A minibinder against an ArsR family regulator from Fervidobacterium

The surface this binder covers is mostly helical, with a patch of hydrophobic side chains bordered by charged and polar ones. It belongs to an ArsR family transcriptional regulator from Fervidobacterium.

The target sequence is: MVENLEKYAETLKVIAHPIRLQILMMLKDNEKLCVCEMLPRIGISQPNLSQHLSMMRLSGLVETEKKGNMVFYKLSDNRFLKEFLDLIDKYINAEVK

We start from this 79-residue minibinder: SREKVRELKEMYREFLYEYLKEMGEEGLFEDVMRIIEENEGDFERAMRLIREKVKDEEIYKELYESVYDYLLVLKILRN

Backbone model:
Amino acid sequence: MVENLEKYAETLKVIAHPIRLQILMMLKDNEKLCVCEMLPRIGISQPNLSQHLSMMRLSGLVETEKKGNMVFYKLSDNRFLKEFLDLIDKYINAEVK
Amino acid sequence: SREKVRELKEMYREFLYEYLKEMGEEGLFEDVMRIIEENEGDFERAMRLIREKVKDEEIYKELYESVYDYLLVLKILRN
Repeated sequence: MVENLEKYAETLKVIAHPIRLQILMMLKDNEKLCVCEMLPRIGISQPNLSQHLSMMRLSGLVETEKKGNMVFYKLSDNRFLKEFLDLIDKYINAEVK
Repeated sequence: SREKVRELKEMYREFLYEYLKEMGEEGLFEDVMRIIEENEGDFERAMRLIREKVKDEEIYKELYESVYDYLLVLKILRN
């Protein structure tokens, strides 16, 4: 059965923002992160970071886990997303090395 | 779901308000948010109307990106 290209196009559109891609790559390299761990590395305001995280969570790219008063983010269990990030990582590293 | 759509709308309203306040244009919030809500299926029309209200290039550029993202996720949630 041919898959629905519209669904993949919508997923790619959510991924296609430099800040969101950076967040996704950080979550690929770290099992889970809280906002306090992400904020110093990304260099945007907390409201902007919260909006990007919400957009990705509501569209199914990341998940949250609450532990006490802290909220952690991790990549969703989405094979397409994980393989896409692996491909990006491969090409970024090839250009540097 | 209807709960996720409500959450998306609440989060975008908060973002837009705080951004416009930071830029010294808090008075644009109601008009801009109304345009977005009235044109949820037509990004081009929404931005054409927003251009009429927002003349600052930096603010318009930010809205172009954030409104696109908002409407994209809204569409995803309603599928």

Every structure here is a model, and every effect on binding is calculated rather than measured.

The binder docks through two helices. On helix 1, Glu7 forms a salt bridge with the target's Arg57, while Leu8, Met11 and Phe15 rest along the target helix that runs from Gln51 to Leu58. On helix 4, Val73 covers the target's Met55, Leu58 and Ser59, and Leu72 lies against its Glu10, Lys13 and Val14. Binder Asp69 pairs with target Arg20, and binder Lys75 with target Glu6 and Glu10. We compare each mutant with the current lead, initially this design.

The first mutant, L8A/E18D/V73L, is predicted to bind better. On helix 4, Leu73 covers the same target residues as valine did, Met55, Leu58 and Ser59, with a larger side chain. On helix 1, Ala8 gives up most of leucine's contact with the target's Met55 and Leu58, and Asp18 gains a contact with its Pro47. Leu73 may fill the hydrophobic patch more snugly, though we cannot separate the three replacements. This becomes the current lead.

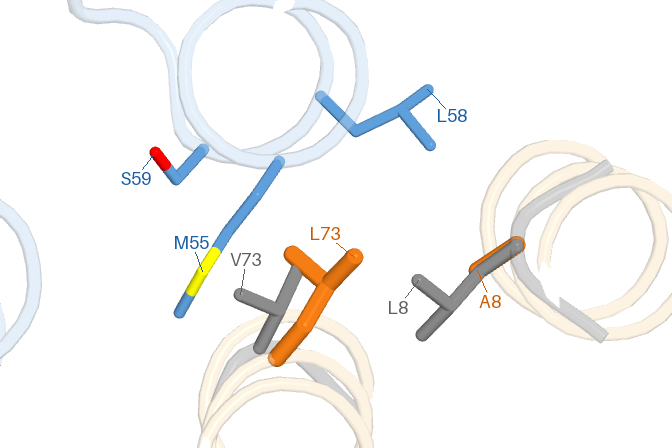
V73L and L8A beside target Met55, Leu58 and Ser59, with old side chains in gray, new ones in orange and target residues in blue. Dashes in these pictures mark polar contacts in a single prediction; some don't hold up in repeat predictions, and the text doesn't count them.

With E7K/E62Y/E65K, predicted affinity decreases. Binder position 7 trades its salt bridge to the target's Arg57 for a positive charge beside that arginine. On helix 4, Lys65 loses glutamate's hydrogen bond to target His17. Tyr62 does settle against target Asn48, but the two charge reversals plausibly outweigh that gain.

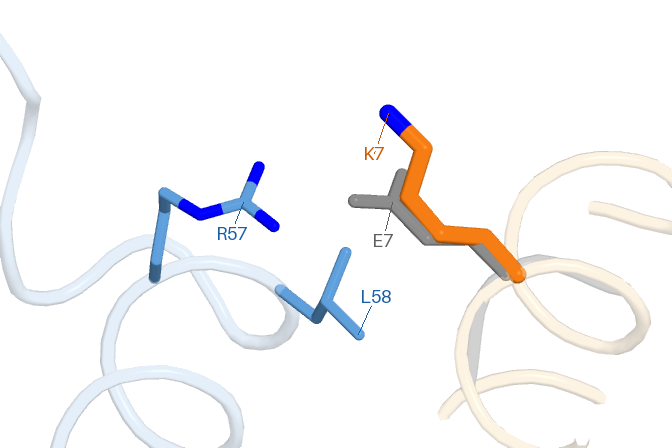
E7K with target Arg57 and Leu58.

A8M/Y12I/E22Y, all on helix 1, is a much poorer predicted binder. Met8 restores packing against the target's Leu58, and Ile12 grazes its Gln51 as tyrosine did. Tyr22 loses glutamate's light contact with target Ser45 and Pro47, and the binder's Phe15 and Asp18 also lose contacts in that area. That end of the helix may sit less well, although these modest changes hardly explain so large a drop.

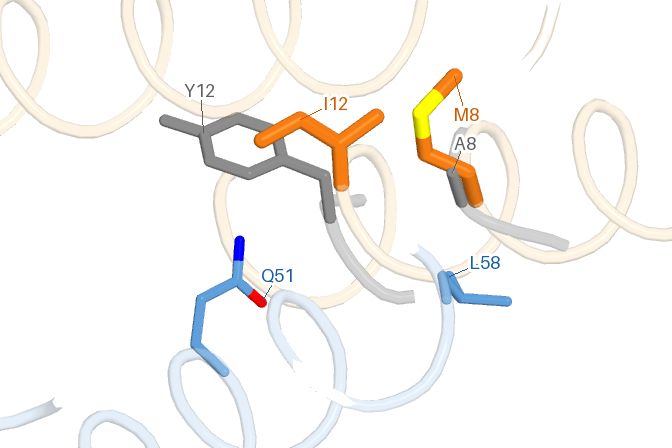
A8M and Y12I with target Gln51 and Leu58.

On helix 4, E65M/Y68V/I76V is predicted to bind worse. Methionine at binder position 65 cannot keep the hydrogen bond to the target's His17, and Val68 no longer brushes its Lys13. Val76 still touches target Glu10, as isoleucine did. The lost hydrogen bond is one likely contributor.

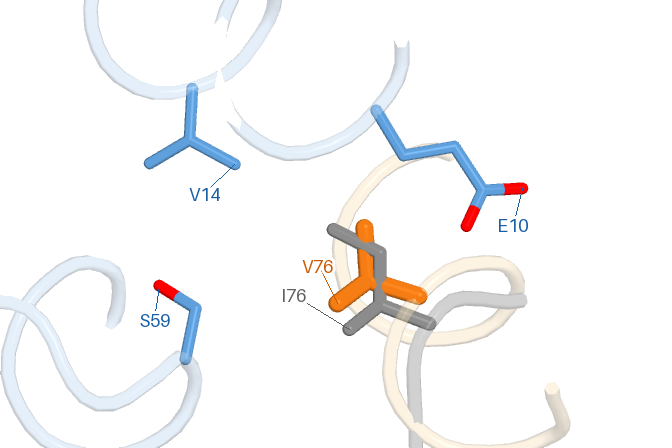
I76V with target Glu10, Val14 and Ser59.

Predicted affinity decreases for E7Q/M11L/N79Y. The binder's Gln7 still lies against target Leu58 but, being neutral, forms no salt bridge with Arg57. Leu11 only skims the target's Ser54, where methionine packed. At the binder's C-terminus, Tyr79 gives up asparagine's hydrogen bond to target Glu10. Polar links thus disappear at two separate sites, which could account for the result.

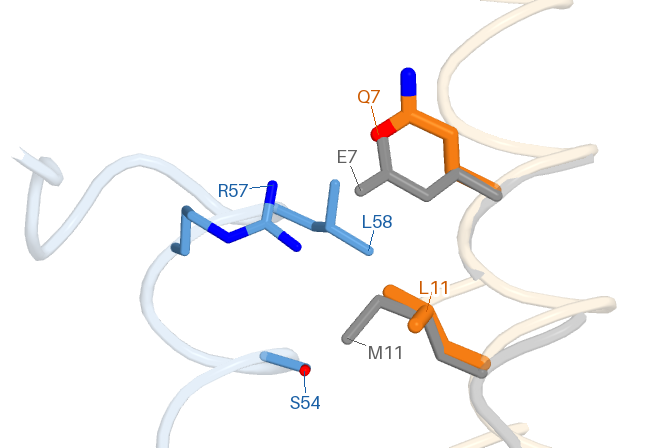
M11L and E7Q with target Ser54, Arg57 and Leu58.

F15D/L73Y/N79R is predicted to bind far worse. The binder's Phe15 lay across target Pro47, Asn48 and Gln51, whereas the small, charged aspartate just reaches Asn48. Tyr73 leaves the target's Leu58 and Ser59 for Gln51 and Ser54, keeping Met55. The whole binder shifts, and although its Arg79 pairs with target Glu10, its Glu7 parts from Arg57. Removing one ring and adding another probably spoils the fit.

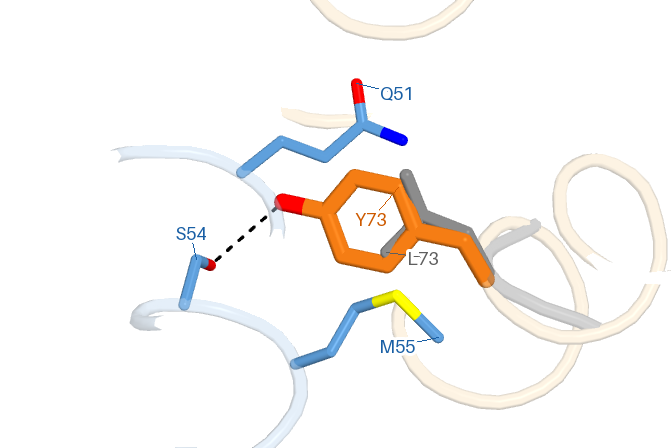
L73Y with target Gln51, Ser54 and Met55, the old binder laid onto the new pose.

The single replacement Y70R gives a better predicted binder. Neither tyrosine nor arginine at this helix 4 position makes a stable contact with the target. Elsewhere, binder Glu22 gains a hydrogen bond to target Ser45, and binder Ile76 packs against target Ser59. The effect appears to be indirect, perhaps a small adjustment in how the helices sit. We carry Arg70 forward in the current lead.

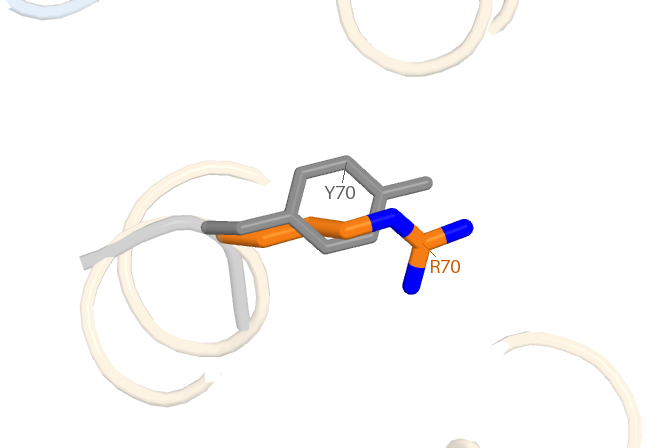
Y70R, with no target residue close enough to be drawn.

E62I/D69S/N79K is predicted to bind worse. The binder's Ser69 keeps a hydrogen bond to target Arg20 but lacks aspartate's charge pairing. Lys79 forms salt bridges with the target's Glu6 and Glu10, yet binder Lys75 loses its own to Glu10, so the lysines may be competing. Ile62, like glutamate before it, only grazes target Asn48. The weakened link to Arg20 is a plausible cost.

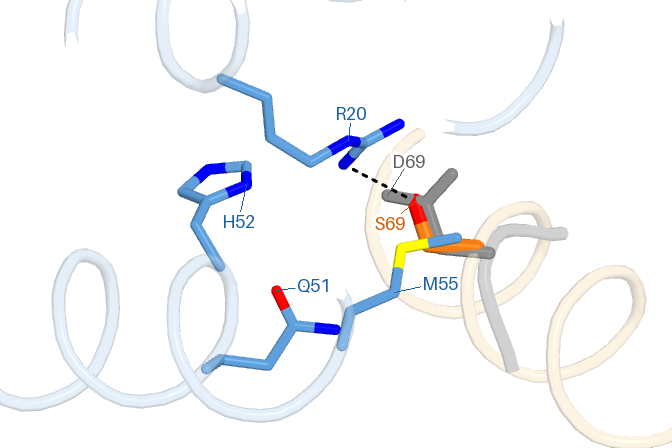
D69S with target Arg20, Gln51, His52 and Met55.

For F15R/E22Q/I76V, predicted affinity decreases sharply. Binder Arg15 retains the target's Gln51 but loses Pro47 and Asn48, which the phenyl ring covered. Gln22 holds neither target Ser45 nor Pro47, while Val76 keeps isoleucine's partners. Proline offers a good nonpolar face to an aromatic ring, and I suspect the main damage is the loss of packing around it.

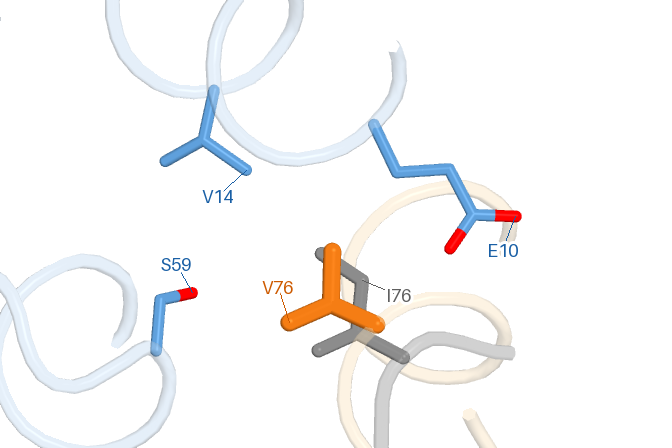
I76V with target Glu10, Val14 and Ser59.

L72W on its own makes a poorer predicted binder. Leucine at this helix 4 position reaches the target's Val14 and Met55 as well as Lys13. Tryptophan lies against target Glu10 and Lys13 and leaves both hydrophobic partners. Binder Tyr68 gains a hydrogen bond to Lys13, but that does not compensate. The indole seems too bulky to settle where leucine fits.

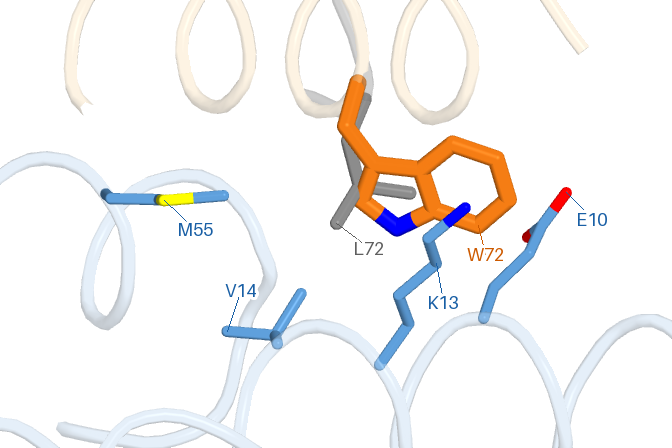
L72W with target Glu10, Lys13, Val14 and Met55.

With M11T/L28K/F43H, predicted affinity increases. Binder Thr11 only brushes the target's Gln51 and Ser54, where methionine packed against Ser54. Positions 28 and 43, on binder helices 2 and 3, have no lasting target contact before or after. All three replacements make the binder more polar, but the contacts do not explain the gain. This mutant takes over as the current lead.

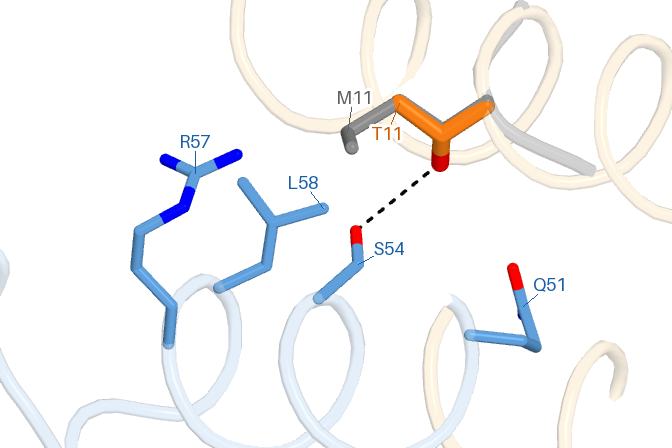
M11T with target Gln51, Ser54, Arg57 and Leu58.

E65R alone is predicted to bind worse. The binder's arginine rests against target His17, but glutamate's hydrogen bond to it is gone. Lysine and methionine lost the same bond in earlier mutants. This isolated replacement suggests that His17 is better served by a hydrogen bond acceptor than by a long side chain lying beside it.

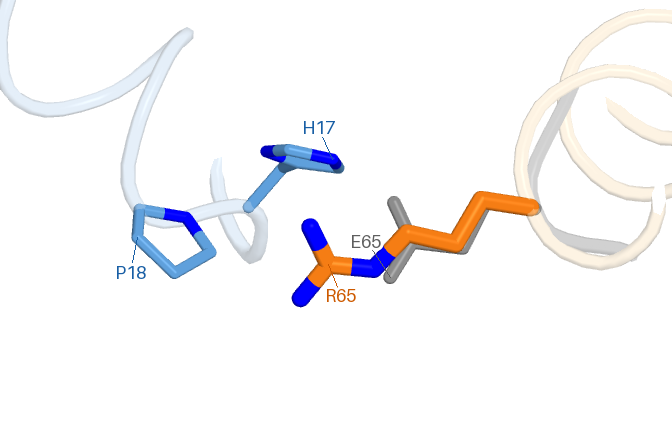
E65R with target His17 and Pro18.

Y19L/E65T/D69Y is a far poorer predicted binder. The model cannot place it on the target with confidence, so we cannot read its new contacts. It replaces the binder's Glu65 and Asp69, the partners of target His17 and Arg20, along with Tyr19, which lightly touched the target around Pro47. Losing both neighboring acids may leave helix 4 poorly anchored.

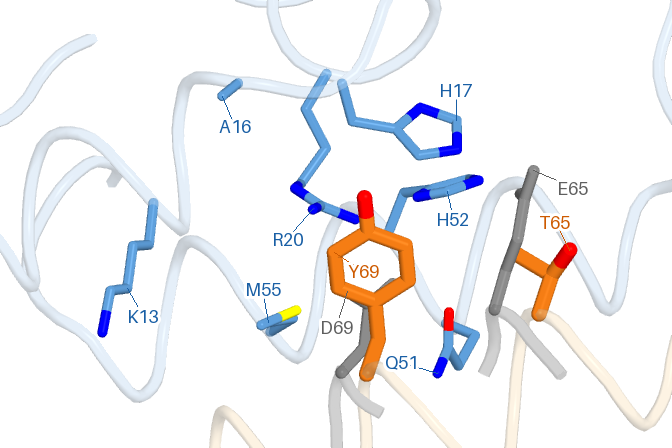
D69Y and E65T with target residues including His17, Arg20 and Met55.

Predicted affinity decreases greatly with Y19F/D69A/L72A. Here too the binder's placement is uncertain. Phe19 lacks only tyrosine's hydroxyl, but the alanines remove the binder's carboxylate facing target Arg20 and the leucine covering target Val14 and Met55. Those two truncations are the likelier causes.

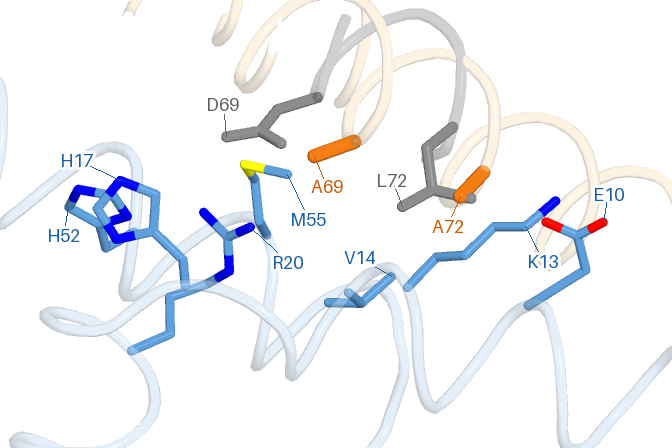
L72A and D69A with target residues including Val14, Arg20 and Met55.

E22D/E62D/L73M is predicted to bind worse. The shorter Asp22 on the binder loses the hydrogen bond to target Ser45, and Asp62 falls short of target Asn48. Met73 keeps the target's Met55 and Leu58 but not Ser59, while neighboring binder Leu72 slips off Val14 and Met55. Charge is conserved throughout, so reach and shape seem to matter.

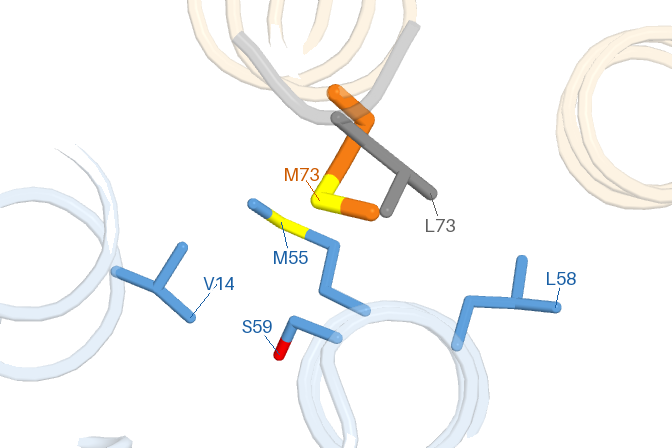
L73M with target Val14, Met55, Leu58 and Ser59.

Y68D/D69Y/N79H is a much poorer predicted binder. The binder's Tyr69 packs against target His17, Arg20 and Met55 and forms hydrogen bonds to Arg20 and the backbone of Ala16, but the salt bridge is gone. Asp68 loses tyrosine's light touch on target Lys13, and His79 loses the hydrogen bond to target Glu10. The new contacts apparently cannot make up for these losses.

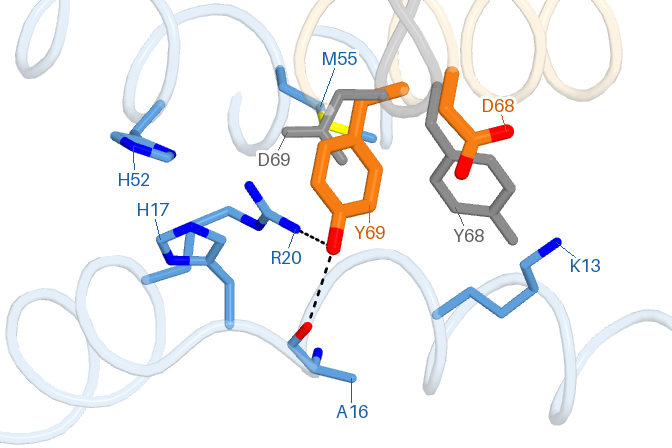
D69Y and Y68D with target residues including Lys13, Ala16, His17 and Arg20.

The best design overall therefore carries L8A/M11T/E18D/L28K/F43H/Y70R/V73L. It is predicted to bind far better than the starting design, and its modelled interface is confident.

Its sequence is: SREKVREAKETYREFLYDYLKEMGEEGKFEDVMRIIEENEGDHERAMRLIREKVKDEEIYKELYESVYDRLLLLKILRN

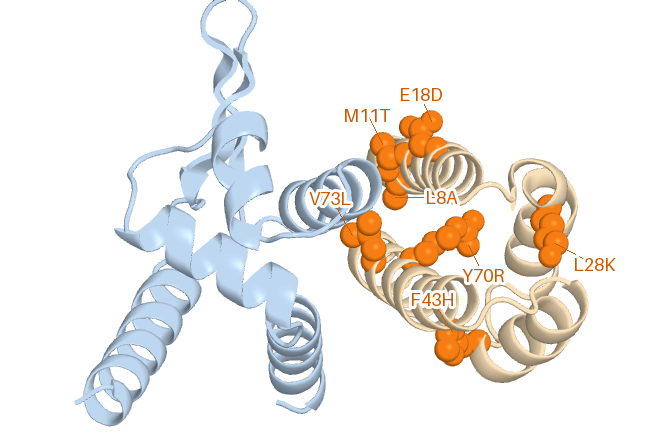
The final complex, with the target in pale blue, the binder in pale orange and side chains that differ from the start as orange spheres.

So what does this target want? On binder helix 4, the predictions favor leucines at 72 and 73 over the target's Val14, Met55 and Leu58. Around them go matching polar groups: Glu65 for target His17, Asp69 for Arg20, Lys75 for Glu6 and Glu10, and Ile76 and Asn79 against Glu10. On helix 1 they favor Glu7 opposite target Arg57, an aromatic Phe15 over Pro47, Asn48 and Gln51, Asp18 beside Pro47, and Glu22 reaching Ser45. Small side chains are acceptable at binder positions 8 and 11, and arginine is preferred to tyrosine at 70, off the interface.

The predictions argue against tryptophan at binder position 72 and arginine at 65, each tested alone. With less certainty, because the replacements came in groups, they also argue against removing the acids at 7, 22 and 69, putting a charge at 15, or putting a bulky ring at 73. Across these models, extra contacts count for less than side chains whose size and charge suit the target residues they face.